The target is a type II toxin-antitoxin system RelE/ParE family toxin from Mobiluncus mulieris.

Target sequence: MSWEIIFSDEVAAWYQGLDLKTMNKADAVLSLLAEKGNQLRMPHSKALGSGLYELRFDANRVSHRITYVFEPVAKVITLTAFRKQRQNERQEIERARRVQERYLRAREEGKRDD

Starting antibody Fv, numbered sequentially along each chain: VH: EVQLVESGGGLVQPGGSLRLSCAASGFTLSSYDIHWVRQAPGKGLEWVARIHPRYGVRRYADSVKGRFTISADTSKNTAYLQMNSLRAEDTAVYYCAKSLGSLPSLGFGVWGQGTLVTVSS VL: DIQMTQSPSSLSASVGDRVTITCRASQDLSAVGINLLAWYQQKPGKAPKLLIYWADRLQSGVPSRFSGSGSGTDFTLTISSLQPEDFATYYCQQLADGPWTFGQGTKVEIK

In silico complex, binder last:
């Protein structure tokens, strides 16, 4: 079963700005996520708790992270993209949780009873 | 059924222009990578261009960069290849193709029938 | 760019034969634990058809007599028992680094 990968505006902008080599590597790891879905494990995916996940890959000596959540019917919703740096990682994960909260809130507001 | 149908091929003089269309049915074109691949008569396959309409990504082979522009109209579920400054070596059957998954690394799972472009004086 | 070299460029075979086509890449095609190589079949006047992705994964609807193997830079497409409908040209394609280049093709003809 193939999972649909949906980019946030942030992830789309990050992706558009990648050099070709980095983009090819990103394409490979995103395709692996689309194939494996919630079965993807370390070293390519790490659970961050509360339904937040990070996709991981290295390109050109840079460690890239893409945060994401799962949604029903085999969907992956990407949230943030960042370069891992020792001093910035905690801050970036906290930022990803705020983006997750905004996403979840907007999803609930988009639901309407008929 | 998932289908891609190319159109817009024809005979054009060197230096001329032509716009190819790739009409998609059975899926939402903006959600997938769409590629143009060409094949000169009696020759192999050459990747030409890529678009992912939702993610706003466009990429080109060096042989066509600056001369060709790939685009999409999501309201018509159609991708386009604008070909300018055409050269004799651009003569080929042009295929549009959809990636197997939402990104290209799985290969090209659906192809159109192709449209012939002939660049000749 | 990654160059893709297929061999042989053509071969003649009989129905029932085991056919092996090789594809060599100028650079390693592995990324994130997978080999980013696809195989296609093309019949005259027709568009290519995807047979194999990620070097060894059989596309849905493709007969099980087709298989792919290899890793890194060296890859093989095998047809275990050639059928009349398998006479075609076969292409490998790398998807590891853009542009996504194809091999030159291998034409399989009836003997």
């Amino acid at each position: 079963m193939s999972w649909e990968i949906i980019f946030s505006d942030e992830v789309a902008a990050w992706y558009q700005g990648l050099d070709l080599k980095t983009m090819n590597k990103a394409d490979a790891v995103l395709s692996l996520l689309a194939e494996k879905g919630n079965q993807l494990r370390m070293p390519h995916s790490k659970a961050l708790g509360s339904g937040l996940y990070e996709l991981r890959f290295d390109a050109n000596r840079v460690s890239h992270r893409i945060t994401y959540v799962f949604e029903p019917v085999a969907k992956v919703i990407t949230l943030t993209a960042f370069r891992k740096q020792r001093q910035n990682e905690r801050q970036e994960i906290e930022r990803a949780r705020r983006v997750q909260e905004r996403y979840l809130r907007a999803r609930e507001e988009g639901k309407r009873d008929d | 059924e998932v289908q891609l149908v190319e159109s817009g091929g024809g005979l054009v003089q060197p230096g001329g222009s032509l716009r190819l269309s790739c009409a998609a049915s059975g899926f939402t074109l903006s959600s997938y990578d769409i590629h143009w691949v060409r094949q000169a008569p009696g020759k192999g396959l050459e990747w030409v261009a890529r678009i992912h309409p939702r993610y706003g990504v466009r990429r080109y082979a060096d042989s066509v960069k600056g001369r060709f522009t790939i685009s999409a109209d999501t309201s018509k579920n159609t991708a386009y290849l604008q070909m300018n400054s055409l050269r004799a070596e651009d003569t080929a059957v042009y295929y549009c193709a959809k990636s197997l998954g939402s990104l290209p690394s799985l290969g090209f799972g659906v192809w159109g029938q192709g449209t012939l472009v002939t660049v000749s004086s | 760019d990654i160059q893709m070299t297929q061999s042989p460029s053509s071969l003649s075979a009989s129905v029932g034969d085991r056919v092996t086509i090789t594809c060599r890449a100028s650079q390693d095609l592995s990324a994130v634990g997978i080999n980013l190589l696809a195989w296609y079949q093309q019949k005259p006047g027709k568009a290519p058809k995807l047979l194999i992705y990620w070097a060894d994964r059989l596309q849905s609807g493709v007969p099980s007599r087709f298989s792919g193997s290899g890793s890194g830079t060296d890859f093989t497409l095998t047809i275990s028992s050639l059928q009349p409908e398998d006479f075609a040209t076969y292409y490998c394609q790398q998807l590891a680094d853009g542009p996504w280049t194809f091999g030159q093709g291998t034409k399989v003809e009836i003997k």

All structures and outcomes here are computed predictions, untested by experiment.

## Variant 1

Good or bad for binding: VH V57→A with VL R57→S? Neither, by prediction, so the starting design remains the baseline. Alanine still reaches target Y15 but loses M23, and serine gives up the salt bridge to target E35. Neither lost contact seems essential.

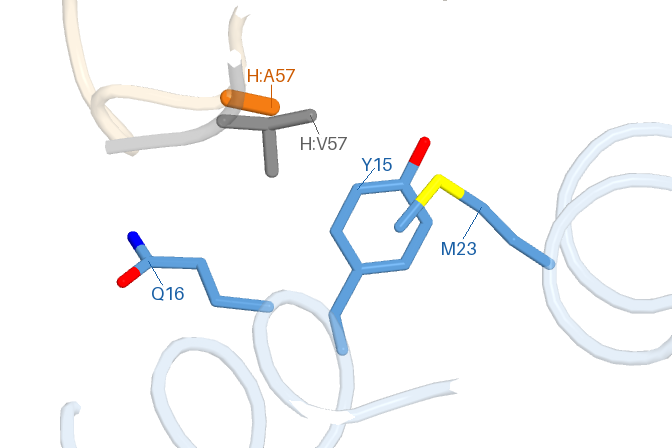
VH V57→A beside target Y15, Q16 and M23, with the old side chain gray, the new one orange and the target blue. Only one of the repeated predictions is pictured each time, with dashes for its possible hydrogen bonds; the discussion ignores those that don't recur across predictions.

## Variant 2

How does VL A96→H affect recognition of the target? Predicted recognition is essentially the same, and the baseline stays. Alanine only grazes target N24. Histidine gains a backbone hydrogen bond to it, with no evident benefit.

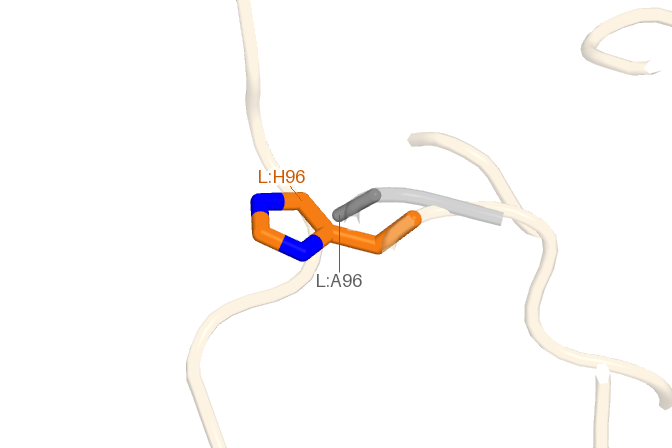
VL A96→H, with no target residue close enough to draw.

## Variant 3

Is VH Y55→H with VH L103→M neutral for binding? No, it is predicted to be beneficial, and becomes the baseline. Histidine keeps tyrosine's contacts with target F7 and Q16 but loses I5 and Y15. Leucine touched only target L30, whereas flexible methionine reaches I5, F7, L30 and S31, and neighbouring VH S102 now hydrogen-bonds to the I5 backbone. Fuller packing of this largely hydrophobic patch may explain the gain, though neither substitution is tested alone.

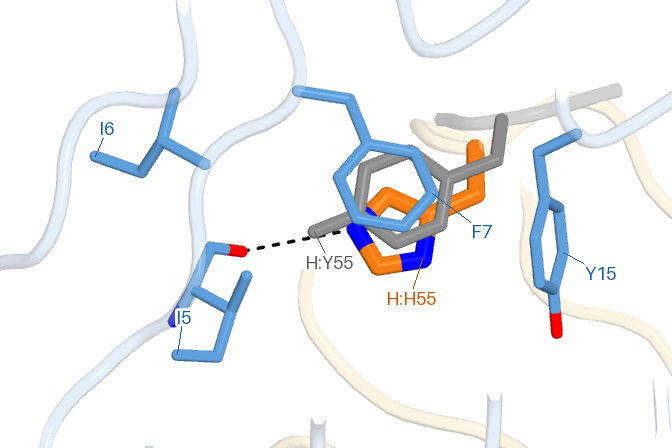
VH Y55→H beside target I5, I6, F7 and Y15.

## Variant 4

Are VH G101→R and VH S102→L good or bad for binding? Very bad, in the prediction, and both are dropped. Arginine adds a salt bridge to target E35 where glycine hardly met the target. Leucine still rests against target E4 but has no hydroxyl to bond with the I5 backbone. VH S105 and L106 also lose contacts with target S31, suggesting that CDR-H3 is displaced.

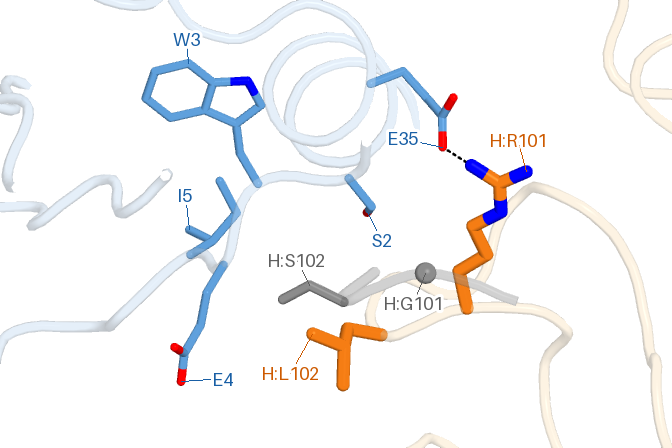
VH S102→L and G101→R beside target S2, W3, E4, I5 and E35.

## Variant 5

What do VH S102→L and VL D97→S do to recognition? Predicted recognition suffers badly, so the baseline stands. The original residues hydrogen-bond to the target's I5 backbone and N24 respectively, while the variant cannot be placed reliably on the target. Leucine at VH 102 features in two large losses, making it a suspect, though never an isolated one.

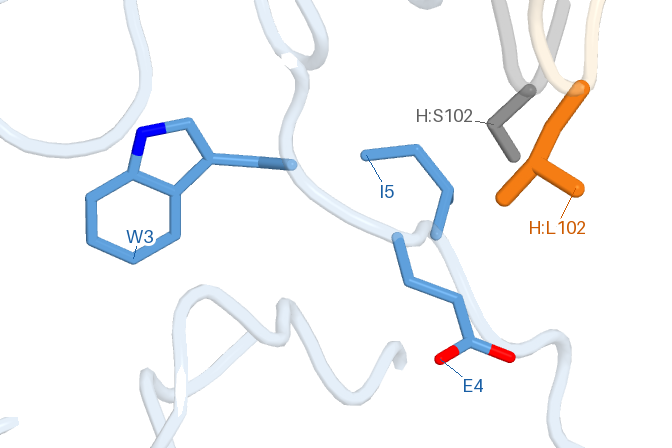
VH S102→L beside target W3, E4 and I5.

## Variant 6

Is VH R50→N with VH R54→V a neutral change? Yes, as modelled, and the baseline is unchanged. Asparagine loses arginine's hydrogen bond to target Y15 and salt bridge to D27. Valine trades a glancing contact with target E4 for packing against F7, and VH H55 gains target A12. These gains may offset the losses.

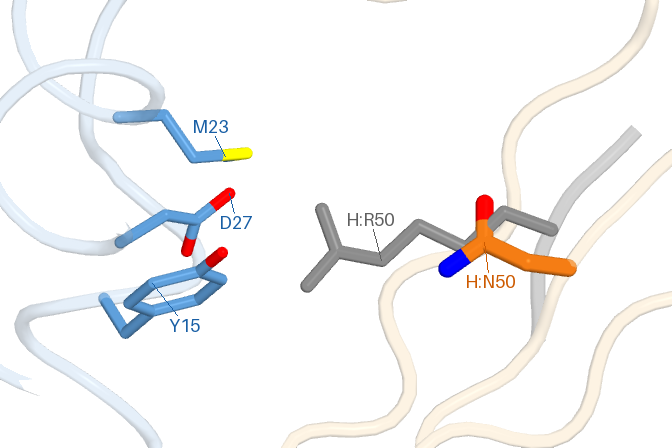
VH R50→N beside target Y15, M23 and D27.

## Variant 7

Good or bad for binding: VH D33→F with VL W54→V? Good, by prediction, and both are carried forward. Aspartate had no stable contact, whereas phenylalanine packs against target Y15, plausibly a good match between aromatic rings. Valine abandons tryptophan's contacts with target S31, L32 and E35. Elsewhere, VH S31 gains a hydrogen bond to target E4, and VH H55 one to the F7 backbone. The pairing leaves each substitution's share unknown.

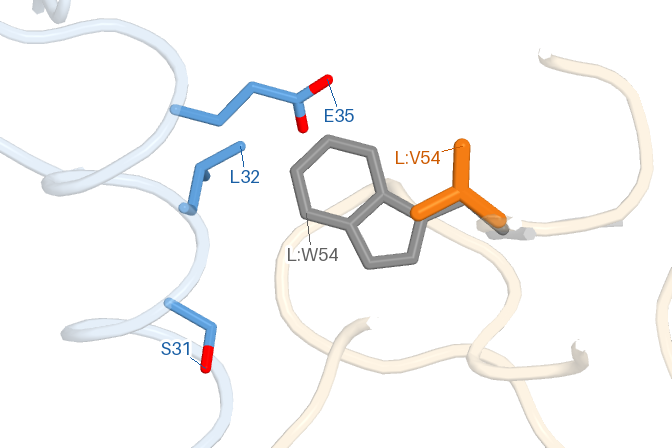
VL W54→V beside target S31, L32 and E35.

## Variant 8

What effect does VH L106→M have on recognition? Predicted recognition improves, and this becomes the baseline. Both side chains lie against target S31 and E35, so the contacts do not explain the gain. Unbranched methionine may simply fit the helix surface more comfortably.

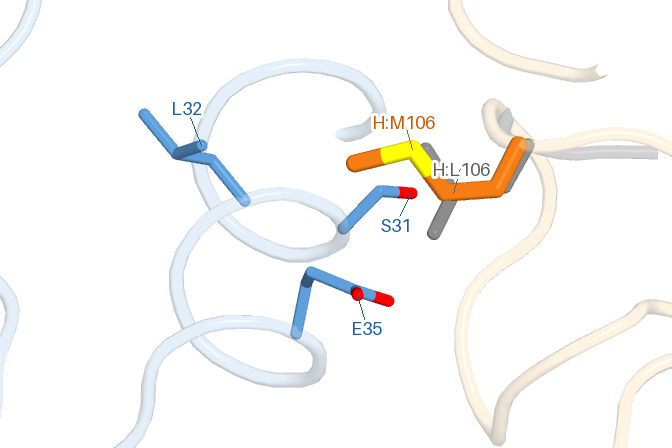
VH L106→M beside target S31, L32 and E35.

## Variant 9

Does VH S31→R with VH S105→F leave binding unchanged? No, it is predicted to be highly detrimental, and is discarded. Arginine turns a hydrogen bond with target E4 into a salt bridge. Phenylalanine packs against target D27 and A28 but forfeits serine's hydrogen bonds to their backbones and to target S31. Losing that close polar fit is the likelier cause.

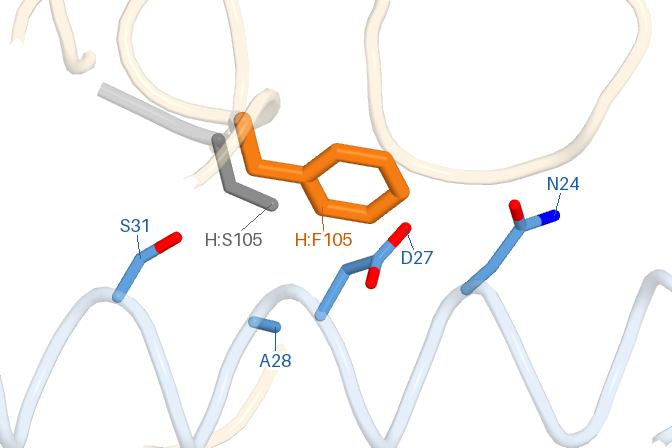
VH S105→F beside target N24, D27, A28 and S31.

## Variant 10

Are VH S31→F and VL V32→W good or bad for binding? Bad, as computed, so neither is kept. Phenylalanine cannot make serine's hydrogen bond to target E4 and only brushes it. Tryptophan retains target V29, L32 and H44 and adds L40 and L55, but loses A28. VH S105 also loses its bond to the A28 backbone, so the added bulk may shift the fit along the helix.

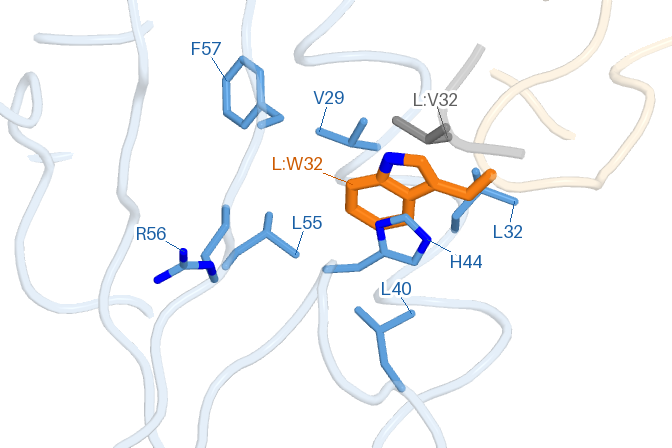
VL V32→W beside target V29, L32, L40, H44, L55, R56 and F57.

## Variant 11

How does VH F33→K affect recognition? Predicted recognition falls sharply, and the baseline keeps phenylalanine. Its ring packs against target Y15, whereas lysine yields no reliable bound arrangement. A charged group probably suits this aromatic contact poorly.

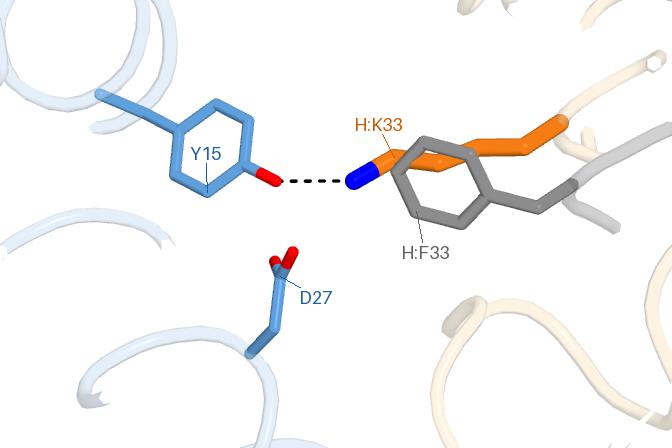
VH F33→K beside target Y15 and D27.

## Variant 12

Is VH M106→V with VL D97→E neutral for binding? No, the prediction is detrimental, and the baseline stays. Shorter valine keeps target E35 but no longer reaches target S31. Glutamate still touches target N24, yet loses aspartate's hydrogen bond to it and the salt bridge to target K21. Both substitutions preserve chemical character, so side-chain length may matter at either site.

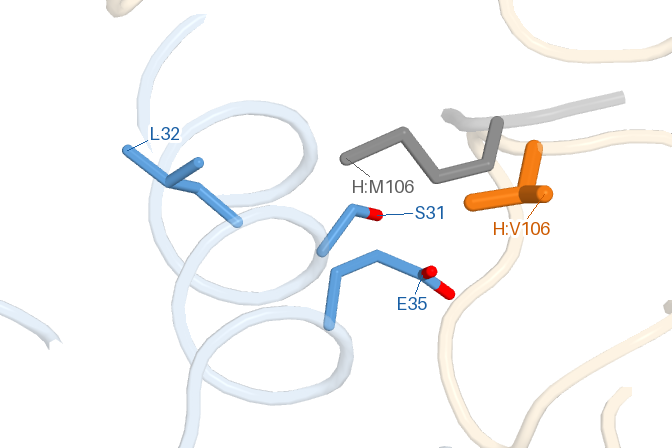
VH M106→V beside target S31, L32 and E35.

## Variant 13

Good or bad for binding: VH F33→L? Bad, by prediction, so phenylalanine stays. Leucine loses the packing against target Y15 and finds no lasting replacement. It costs less than lysine, suggesting that hydrophobicity helps here but a ring's reach and flat face help more.

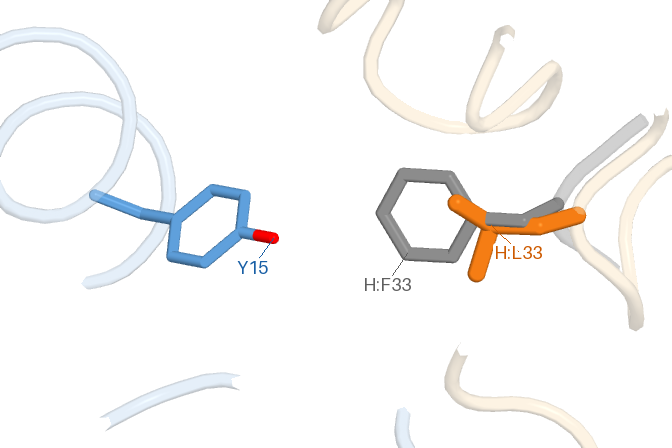
VH F33→L beside target Y15.

## Variant 14

What do VH V57→Y and VH M103→I do to recognition? Predicted recognition suffers greatly, and both are dropped. Tyrosine adds target F7 and A12 to valine's Y15 and Q16, while isoleucine keeps methionine's partners and adds target D27. However, VH F33 loses target Y15, VH H55 loses I6, and VH R59 loses N24. The new shapes may gain contacts by pushing their neighbours out of place.

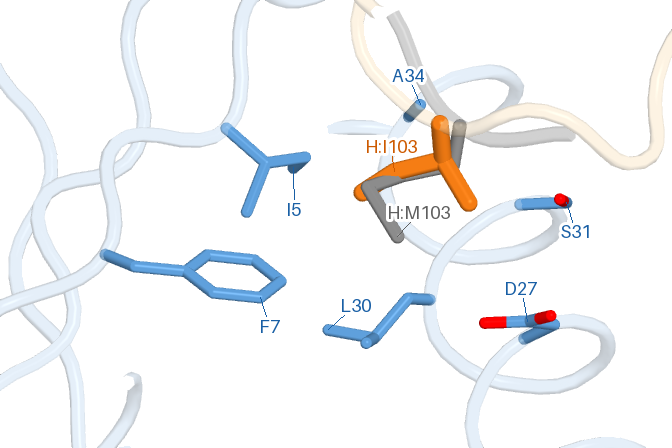
VH M103→I beside target I5, F7, D27, L30, S31 and A34.

## Variant 15

Is VH S31→E with VH G101→F a neutral change? Yes, in the prediction, and the baseline is retained. Glutamate replaces the hydrogen bond to target E4 with an approach between like charges. Phenylalanine covers target S2, A34 and E35, where glycine only grazed S2. That packing may compensate for the repulsion and for the lost contacts of VH F33 with target Y15 and VH S102 with I5.

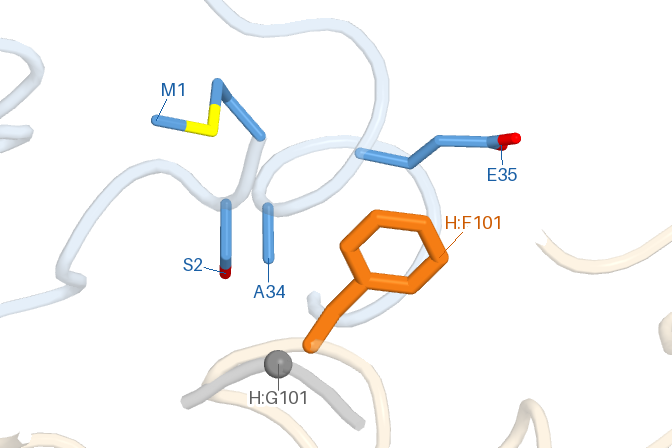
VH G101→F beside target M1, S2, A34 and E35.

## Variant 16

Is VL L36→K good or bad for binding? Very bad, as modelled, and leucine stays. Lysine packs against target A28, which leucine hardly touched, while VH R59 loses its hydrogen bond to target N24. These small changes do not explain so large a loss, though burying a charge without a partner could.

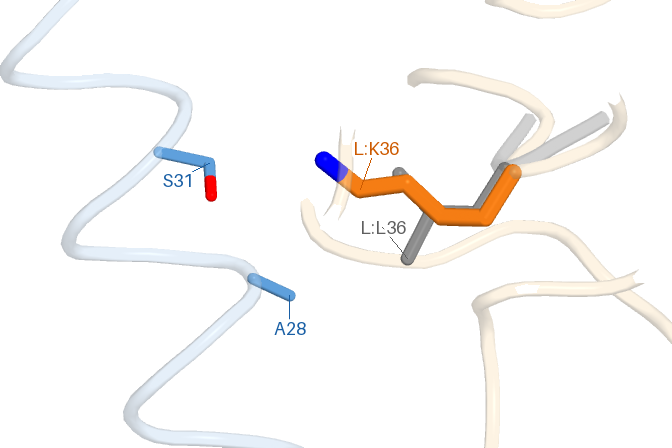
VL L36→K beside target A28 and S31.

## Variant 17

How do VH S31→Y and VH S105→T affect recognition? Predicted recognition suffers badly, and neither is kept. Tyrosine loses serine's hold on target E4. Threonine still hydrogen-bonds to target S31, but no longer to the D27 and A28 backbones, and the salt bridges to target E4 and K21 disappear. Even one extra methyl may crowd VH 105, although both variants there also change VH 31.

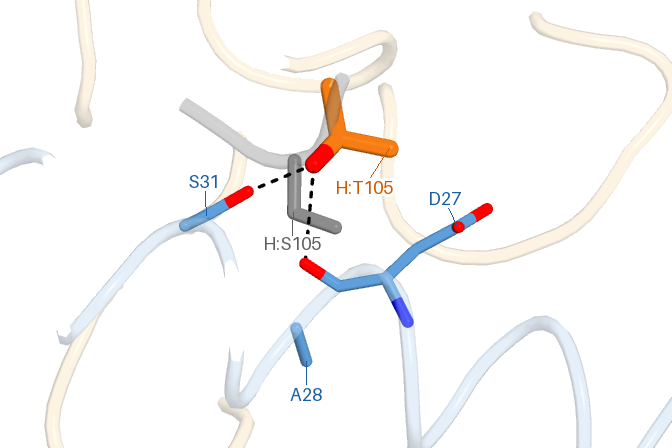
VH S105→T beside target D27, A28 and S31.

## What the target wants

The best design is variant 8, carrying VH D33→F, Y55→H, L103→M and L106→M with VL W54→V. Its predicted binding is far better than the starting design's, with a confidently modelled interface.

Final sequence: VH: EVQLVESGGGLVQPGGSLRLSCAASGFTLSSYFIHWVRQAPGKGLEWVARIHPRHGVRRYADSVKGRFTISADTSKNTAYLQMNSLRAEDTAVYYCAKSLGSMPSMGFGVWGQGTLVTVSS VL: DIQMTQSPSSLSASVGDRVTITCRASQDLSAVGINLLAWYQQKPGKAPKLLIYVADRLQSGVPSRFSGSGSGTDFTLTISSLQPEDFATYYCQQLADGPWTFGQGTKVEIK

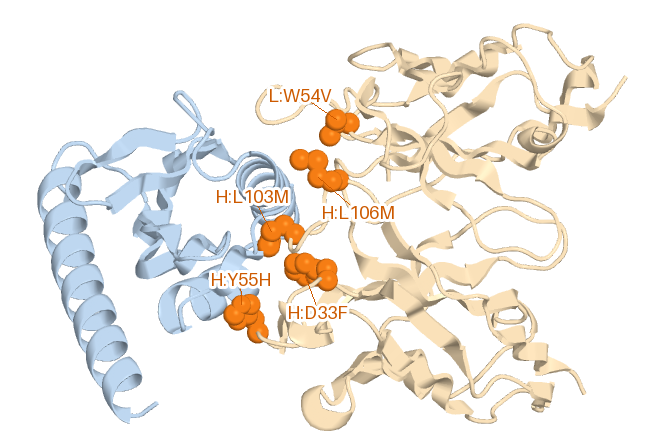
The final complex, with the target pale blue, the binder pale orange and the substituted side chains as orange spheres.

The predictions favor an aromatic ring at VH 33 against target Y15, and methionine at VH 106 over target S31 and E35. Methionine at VH 103, covering target I5, F7, L30 and S31, is favored together with histidine at VH 55 beside F7.

Small polar residues appear to anchor the fit: VH S102 on the backbone of the target's first strand, VH S105 on the helix at D27, A28 and S31, and VL D97 at target K21 and N24. That evidence comes from paired substitutions, as does the apparent preference for compact valines at VH 57 and VL 32. The salt bridges from VH R50 and VL R57, and the packing of VL W54, look more dispensable.

The predictions argue against lysine at VH 33 or VL 36 and, less directly, against bulk at VH 102 or 105. They give little reward for a new salt bridge or wider packing when it disturbs contacts already in place.